The starting design was an antibody Fv that sat against the C-terminal helix of UPF0235 protein RPR_04990, from Rickettsia peacockii, and the loop leading into it. All structures and outcomes here were computed with a structural model, so they are plausible predictions that no experiment has checked.

Target: MDKFYNYNSSSHQALLSFKVKPNSKQNLISNFVIINNIPYLKLSIKAIPEQGKANEEIINYLAKEWKLSRSNIEIIKGHTHSLKTILIKNINEDYLNWIINSYIK

Starting design: VH: QVQLVQSGAEVKKPGASVKVSCKASGYDNTFYFIHWVRQAPGQGLEWMGRIILQPRLVKYAPRLQDRVTMTRDTSTSTVYMELSSLRSEDTAVYYCARSPPRGFDVEDDEMYWGQGTTVTVSS VL: DVVMTQSPLSLPVTLGQPASISCKSSQSLVLGYGITFLNWFQQRPGQSPRRLIYKASNRDSGVPDRFSGSGSGTDFTLKISRVEAEDVGVYYCMQDIQSTRTFGQGTRLEIK

A model of the two together, with the target as the first chain:
């Protein structure tokens, strides 16, 4: 079964793909969509896409919503694109599974 | 009150399959993990795998992954564990258990266990 | 897989005396945000297992306070301050830092 994330059990790190819509009415995680056989988690962000404001708000929102430390969340690809890859460090895989299950339809 | 009720004892021949059910009653269990743990006579506990009910997300113990399948029926809040190509060493009591969500401080912290299902594999 | 090693495997104890069970893991069970993925279970004769301790030191609901868990990293201890007759059974540690859970071998506690 294709996974909704990549997880390294040795380092306790996960890679998640997001499709981000900046300049939205609210911060909201909705559901996964498949683009070229890759599941992307859709994320609306209020911040405008200027000078890293959207990227900073993404990190802040995910940290709050998922009860994670901000220092453990890093955008590693797509800093200027709507399709982003986000690294989450120091995360238990079962916790991640529980989180993302709420977004699978 | 949460209860996990398992199907009754089974006697099987080597090479057959067994399917054990675990019905969760009480509060909504869609956000919890359901585990299967077995115990051969006189032996310790062996974790077999776990499933999340919606959608079906499974993890199996590597030693069993080629023979175990865990499925669900959400309309009845029932989880099934099927073990194929049975051998005499699969003789054990099979338990289901519900674990709370890791990392959340809310809701039910307790872990609930089914009563166990004895599966005997003999010629 | 994470290997969990318990000692002793057999523990005869006099009623009213303390008991101590050691559990060692082949790798650290602590993540950087401070959660320890170590659990203790009790299985009384003829019964299903019951979780006693989660996150190394937190007692489950209804577990008497004579049970306590401690330890960090790879070394963990379950203590019973005063053993009662109802404490007879097998005790298991288990790690859930990996999705693939593993149990220790078990420690059989008996009244001598």
């Amino acid at each position: 079964m294709d996974k909704f994330y990549n997880y390294n059990s040795s380092s306790h790190q996960a890679l998640l793909s997001f499709k981000v819509k900046p300049n939205s009415k609210q911060n909201l995680i909705s559901n996964f969509v498949i683009i070229n056989n890759i599941p992307y988690l859709k994320l609306s962000i209020k911040a405008i896409p200027e000078q890293g404001k959207a990227n900073e708000e993404i990190i802040n929102y995910l940290a709050k919503e998922w009860k994670l430390s901000r220092s453990n969340i890093e955008i590693i690809k797509g800093h200027t694109h709507s399709l982003k890859t986000i690294l989450i460090k120091n995360i238990n895989e079962d916790y991640l599974n529980w989180i993302i299950n709420s977004y699978i339809k | 009150q949460v209860q996990l009720v398992q199907s009754g004892a089974e006697v099987k021949k080597p090479g057959a399959s067994v399917k054990v059910s675990c019905k969760a009653s009480g509060y909504d269990n869609t956000f919890y993990f359901i585990h299967w743990v077995r115990q051969a006579p006189g032996q310790g506990l062996e974790w077999m795998g776990r499933i999340i009910l919606q959608p079906r997300l499974v993890k199996y113990a590597p030693r069993l992954q080629d023979r175990v399948t865990m499925t669900r029926d959400t309309s009845t809040s029932t989880v099934y564990m099927e073990l194929s190509s049975l051998r005499s060493e699969d003789t054990a009591v099979y338990y289901c258990a519900r674990s709370p969500p890791r990392g959340f401080d809310v809701e039910d912290d307790e872990m609930y266990w089914g009563q166990g299902t004895t599966v005997t594999v003999s010629s | 897989d994470v290997v969990m090693t318990q000692s002793p495997l057999s523990l005869p104890v006099t009623l009213g005396q303390p008991a101590s069970i050691s559990c060692k893991s082949s790798q650290s069970l602590v993540l950087g945000y401070g959660i320890t993925f170590l659990n203790w279970f009790q299985q009384r004769p003829g019964q299903s297992p019951r979780r006693l301790i989660y996150k190394a030191s937190n007692r489950d609901s209804g577990v008497p306070d004579r049970f306590s868990g401690s330890g960090s990293g790879t070394d963990f201890t379950l203590k019973i301050s005063r053993v009662e007759a109802e404490d007879v059974g097998v005790y298991y540690c288990m790690q859930d830092i990996q999705s693939t859970r593993t149990f220790g071998q078990g420690t059989r506690l008996e009244i001598k």

Numbering runs sequentially along each chain; binder residues are marked heavy or light, and unmarked residues are the target's. Along the helix, heavy P101 and F104 lay against W98, heavy I52 against N97, and heavy P55 against N101 and I104. The light chain covered H12 and the loop from N90 to N92. Between the chains, D94 formed salt bridges with heavy R50 and light R101. Each trial was made on the best design so far, the incumbent.

Trial 1 was heavy R102P, in CDR-H3, where the arginine only grazed N92 and Y95. Computed binding went up sharply, and the variant became the incumbent. The proline packed against N92 and D94, although heavy P55 lost I104. A compact ring probably fitted here better than a long, mobile side chain, and may also have stiffened the loop.

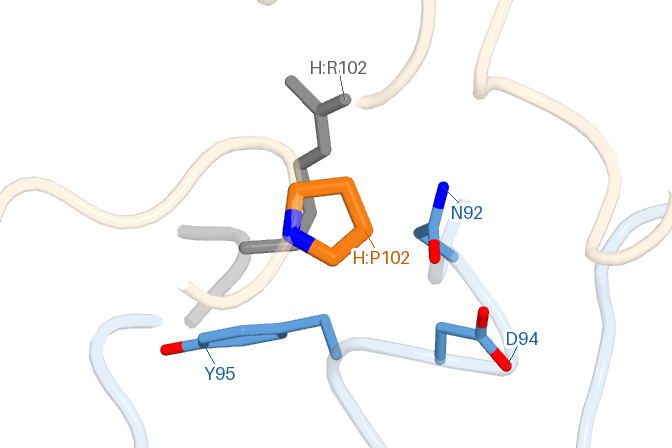
Heavy R102P, with the old side chain in gray, the new one in orange, and target N92, D94 and Y95 in blue. Each close-up shows one of several predicted models, with close polar atoms joined by dashes; some don't hold up in repeat predictions, and the text doesn't count them.

Trial 2, heavy F104A + light Y33D, replaced a CDR-H3 ring lying on K67, Y95 and W98 and a CDR-L1 ring then resting on S69. The predicted effect was positive, and both substitutions were kept. The alanine still reached Y95 and W98, heavy V106 gained contact with W98, and the aspartate had no steady partner. Neither ring seemed essential, though the gain could not be assigned to either substitution.

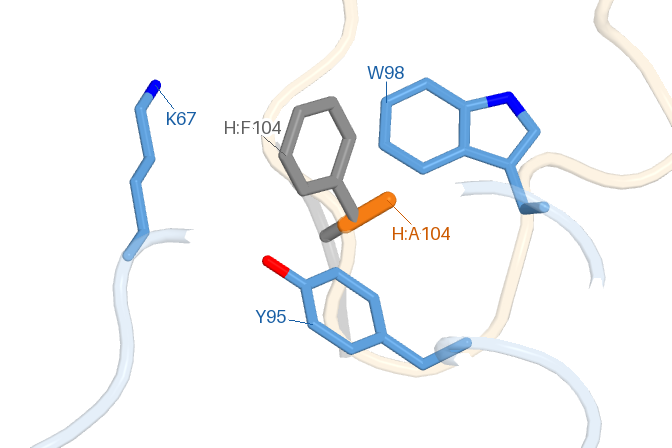
Heavy F104A beside target K67, Y95 and W98.

In trial 3, heavy P102Y + light R101H changed the proline on N92 and D94 together with the CDR-L3 arginine bridging to D94. The variant scored far below the incumbent. It could not be placed reliably on the target, so its contacts were unknown. Crowding by tyrosine and the loss of charge with histidine were both plausible causes.

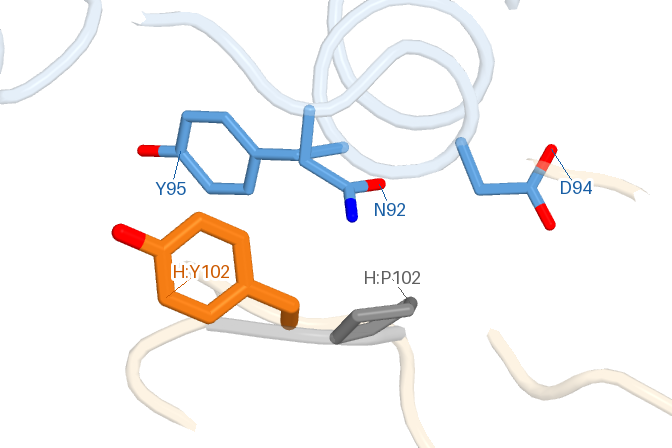
Heavy P102Y, laid onto the earlier design's pose, with target N92, D94 and Y95.

Trial 4, light S99T + light R101Y, altered the serine hydrogen-bonded to D94 and the arginine paired with it. This was predicted to destabilize the complex severely. The threonine rested against E93, while the tyrosine hydrogen-bonded to D94. A neutral hydroxyl was probably a poor replacement for a positive charge beside that carboxylate, though losing the serine's bond may have contributed.

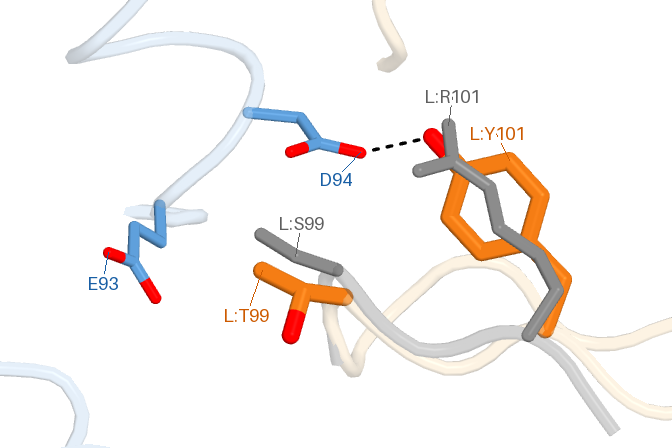
Light S99T + light R101Y with target E93 and D94.

Trial 5 changed the same salt-bridging arginine alone, as light R101Q. Computed binding went down steeply. The glutamine made no lasting contact, and light Q98 lost its hydrogen bond to the backbone of S9. Polarity alone was evidently insufficient: D94 seemed to need the arginine's charge, its reach, or both.

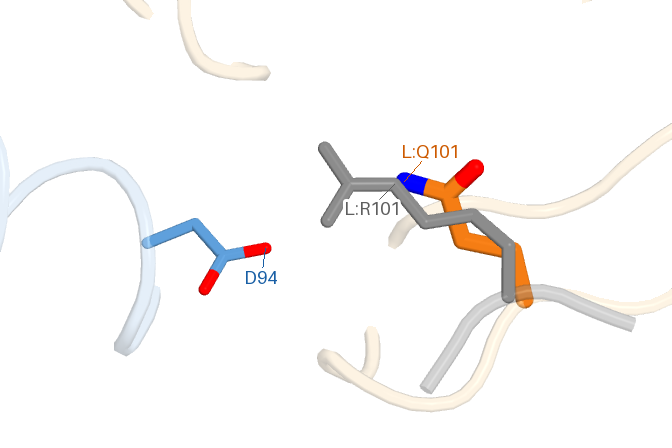
Light R101Q with target D94.

Trial 6 was light L31F + light F37L, in CDR-L1, where the leucine had nestled against H12, I91 and N92 and the phenylalanine against N92. The pair was predicted to be very harmful. Light F31 kept I91 and N92 but traded H12 for Y95, and light L37 hardly reached N92. Light I97 also lost H12, heavy P102 lost N92, and heavy F31 lost its backbone hydrogen bond to W98. Redistributing hydrophobic bulk apparently disturbed how both chains sat.

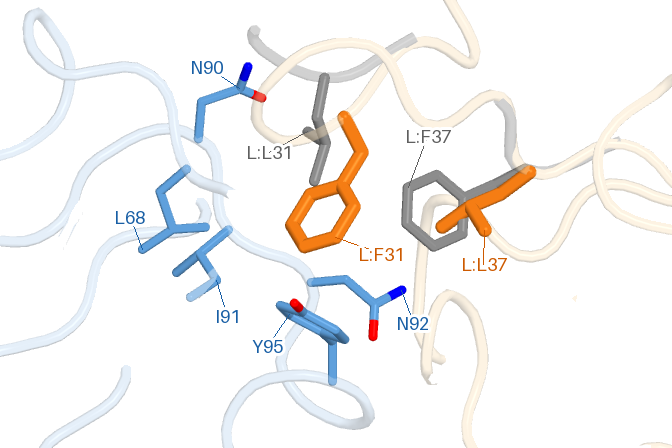
Light L31F + light F37L, with the old binder laid onto the new pose, near target L68, N90, I91, N92 and Y95.

Trial 7, heavy R50H + heavy P101M, replaced the CDR-H2 arginine bridging to D94 and the proline lying on W98. The predicted effect was strongly negative. Methionine stayed on W98, but histidine only brushed D94, and heavy F31, P102 and A104 lost their respective contacts with W98, N92 and Y95. The missing salt bridge was a likely cause, although a looser CDR-H3 could have shared the blame.

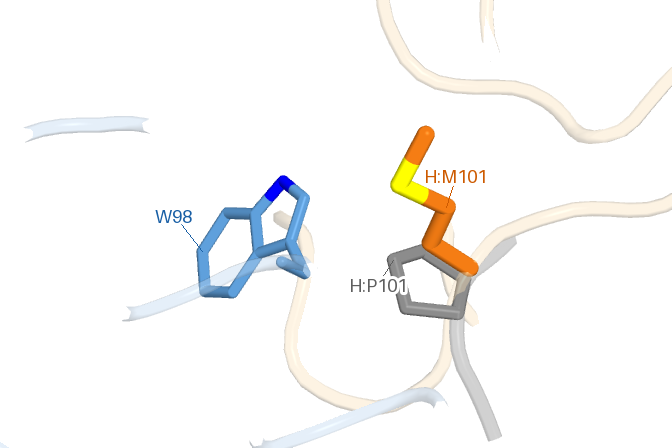
Heavy P101M against target W98.

In trial 8, light S99R put an arginine in place of the serine hydrogen-bonded to D94. It scored below the incumbent. The arginine lay against E93 and D94 and formed a salt bridge to the latter, and heavy R50 gained a hydrogen bond to N97, but light Q98 let go of S9. With D94 already flanked by arginines, more charge and bulk may have cost more than the new bridge returned.

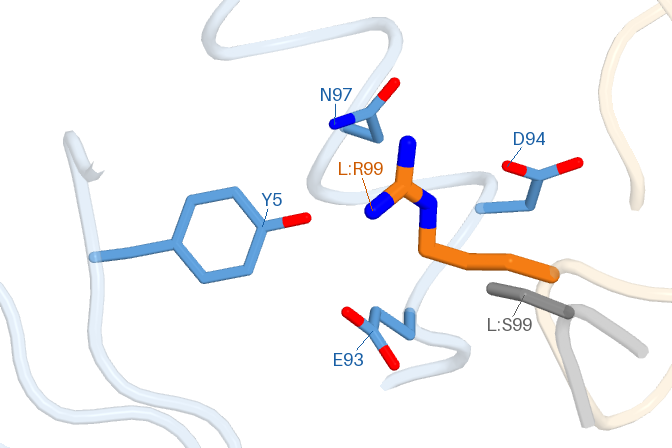
Light S99R among target Y5, E93, D94 and N97.

Trial 9, heavy L53F, enlarged a CDR-H2 residue that had no persistent contact with the target. It was predicted to be harmless but of no clear benefit, and the incumbent stayed. The phenylalanine found no partner either, which probably explained the indifference.

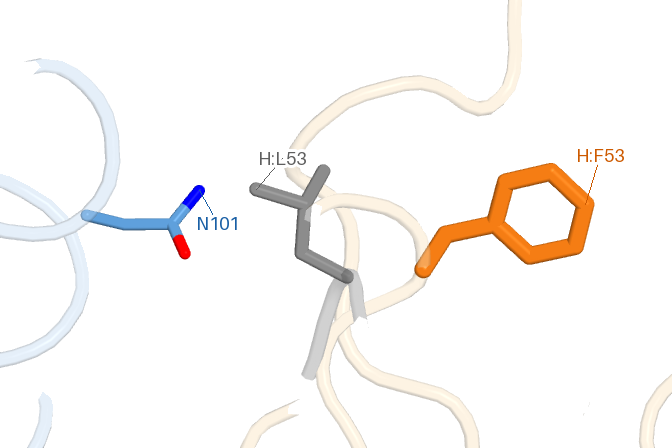
Heavy L53F with target N101.

Trial 10, light L31S + light F37L, again changed the leucine on H12, I91 and N92 and the ring on N92. Computed binding fell a long way. No trustworthy pose emerged, but shrinking both side chains plausibly left too little surface to hold the target loop. Since light F37L was shared with trial 6, it could have accounted for much of both losses.

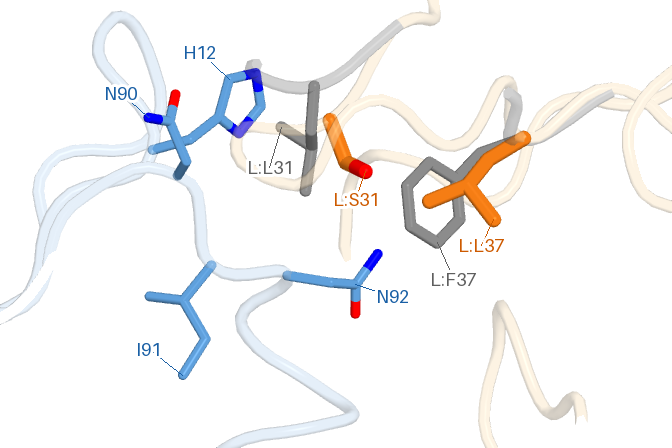
Light L31S + light F37L, laid onto the earlier design's pose, with target H12, N90, I91 and N92.

Trial 11 was heavy F31G + heavy V106S. Both old residues met W98, the CDR-H1 phenylalanine through a backbone hydrogen bond and the CDR-H3 valine through packing. The pair was predicted to stabilize the complex and was carried forward. Glycine only skimmed W98 and serine had no steady contact, but heavy I52 now reached N101, and heavy Q54 and L57 settled on I104. Trimming bulk near W98 may have let CDR-H2 close onto the end of the helix.

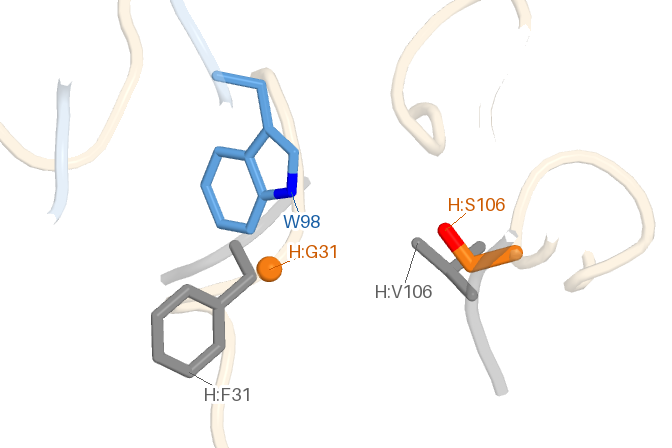
Heavy F31G + heavy V106S around target W98.

Trial 12, heavy P102A + light I97L, changed the proline on N92 and D94 and a CDR-L3 isoleucine that touched H12 and made a backbone hydrogen bond to N92. The variant scored below the new incumbent. Leucine preserved the isoleucine's contacts, whereas alanine scarcely met N92 and Y95. Lost proline packing was thus the likelier cause, uncompensated by a new hydrogen bond from heavy R50 to N97 and a salt bridge from heavy K59 to E93.

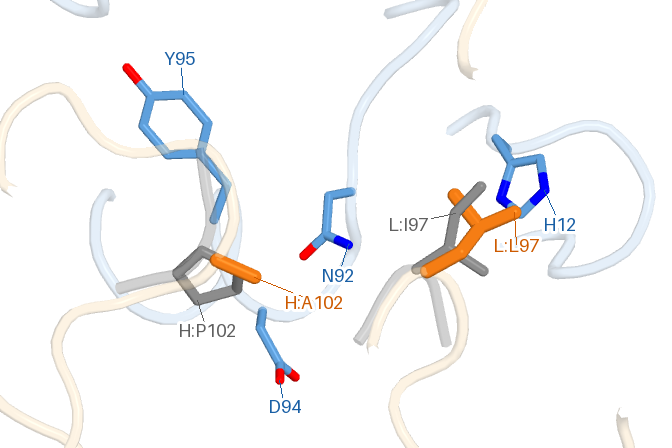
Light I97L + heavy P102A with target H12, N92, D94 and Y95.

In trial 13, heavy I52K + heavy P101L replaced the isoleucine on N97 and N101 and the proline on W98. The combination was predicted to be severely harmful. Lysine lay on W98 instead, and leucine spread across D94, Y95 and W98, while heavy Q54 and L57 came off I104 and light L31 came off N92. The longer side chains may have propped the center of the interface apart at the expense of its edges.

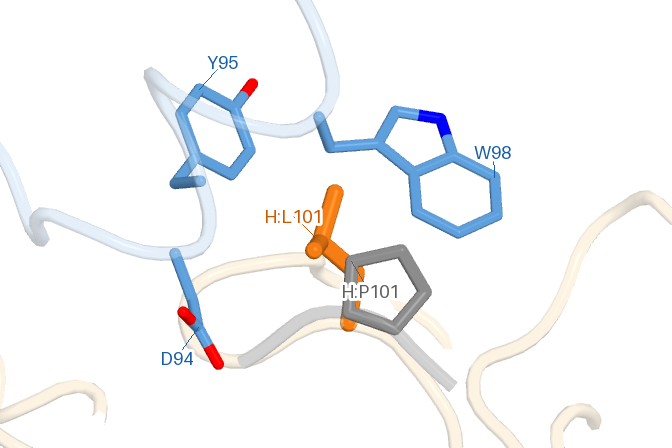
Heavy P101L beside target D94, Y95 and W98.

Trial 14, heavy P102T + light S99Y, exchanged the proline on N92 and D94 and the serine that by then hydrogen-bonded to both E93 and D94. Computed binding went down. Threonine made only glancing contact with N92, D94 and Y95, as did tyrosine with E93 and D94. Light Q98 lost S9, although heavy R50 gained N97 and heavy K59 gained E93. Neither replacement appeared to reproduce the close fit of its predecessor.

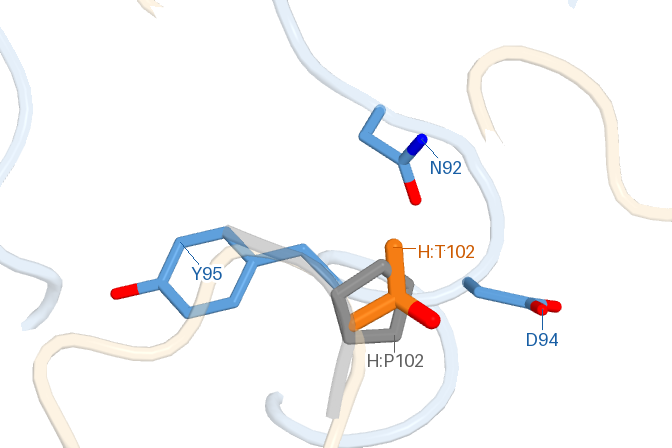
Heavy P102T with target N92, D94 and Y95.

Trial 15, heavy P101N, changed only the proline resting on W98. The predicted effect was negative. Asparagine kept that packing and added a hydrogen bond to W98, and the heavy chain gained contacts with N97 and E93. Along CDR-H3, however, heavy P102 lost N92, heavy A104 lost Y95, and heavy D105 lost its salt bridge to K67. The proline's value probably lay in shaping the loop for its neighbors.

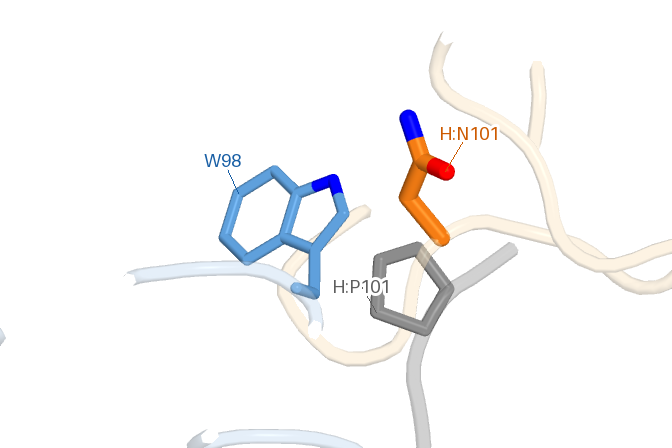
Heavy P101N against target W98.

Trial 16, light I97V + light R101Y, shortened the isoleucine on H12 and N92 and replaced the arginine bridging to D94. It was predicted to destabilize the complex. Valine retained the backbone bond to N92 but lost H12, and tyrosine again hydrogen-bonded to D94. Farther away, heavy I52 left N101, and heavy Q54 and L57 left I104. The loss was milder than in the other light R101 variants, for reasons the contacts did not reveal, but again suggested a preference for arginine.

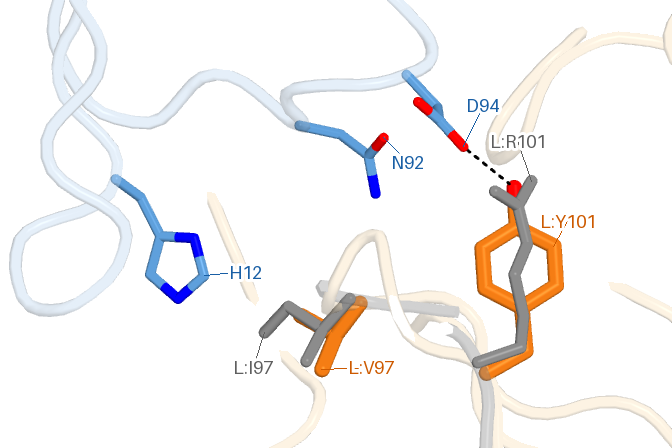
Light I97V + light R101Y with target H12, N92 and D94.

The best design overall came from trial 11 and carried heavy F31G + heavy R102P + heavy F104A + heavy V106S + light Y33D. It scored far above the start, and its interface was predicted with confidence.

Final design: VH: QVQLVQSGAEVKKPGASVKVSCKASGYDNTGYFIHWVRQAPGQGLEWMGRIILQPRLVKYAPRLQDRVTMTRDTSTSTVYMELSSLRSEDTAVYYCARSPPPGADSEDDEMYWGQGTTVTVSS VL: DVVMTQSPLSLPVTLGQPASISCKSSQSLVLGDGITFLNWFQQRPGQSPRRLIYKASNRDSGVPDRFSGSGSGTDFTLKISRVEAEDVGVYYCMQDIQSTRTFGQGTRLEIK

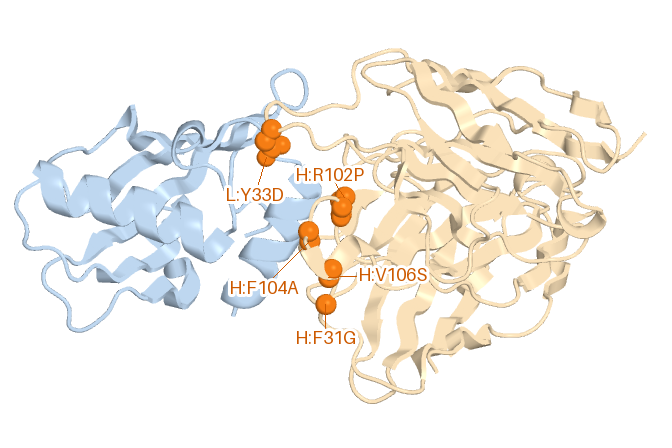
The final complex, with the target in pale blue, the binder in pale orange, and side chains that differ from the start as orange spheres.

The predictions favored a binder built around D94, with arginines at heavy 50 and light 101 and a small hydrogen-bonding serine at light 99. They favored prolines at heavy 101 and 102, against W98 and against N92 and D94 respectively. On the evidence of paired substitutions, they also favored well-fitted hydrophobic residues on either side: light L31, F37 and I97 over H12, I91 and N92, and heavy I52 on N97 and N101. Small residues sufficed at heavy 31, 104 and 106. The changes to avoid were neutralizing or crowding the partners of D94, replacing the prolines, and resizing the side chains around N92. An added hydrogen bond or salt bridge did not raise predicted binding when it came at the cost of the neighboring fit.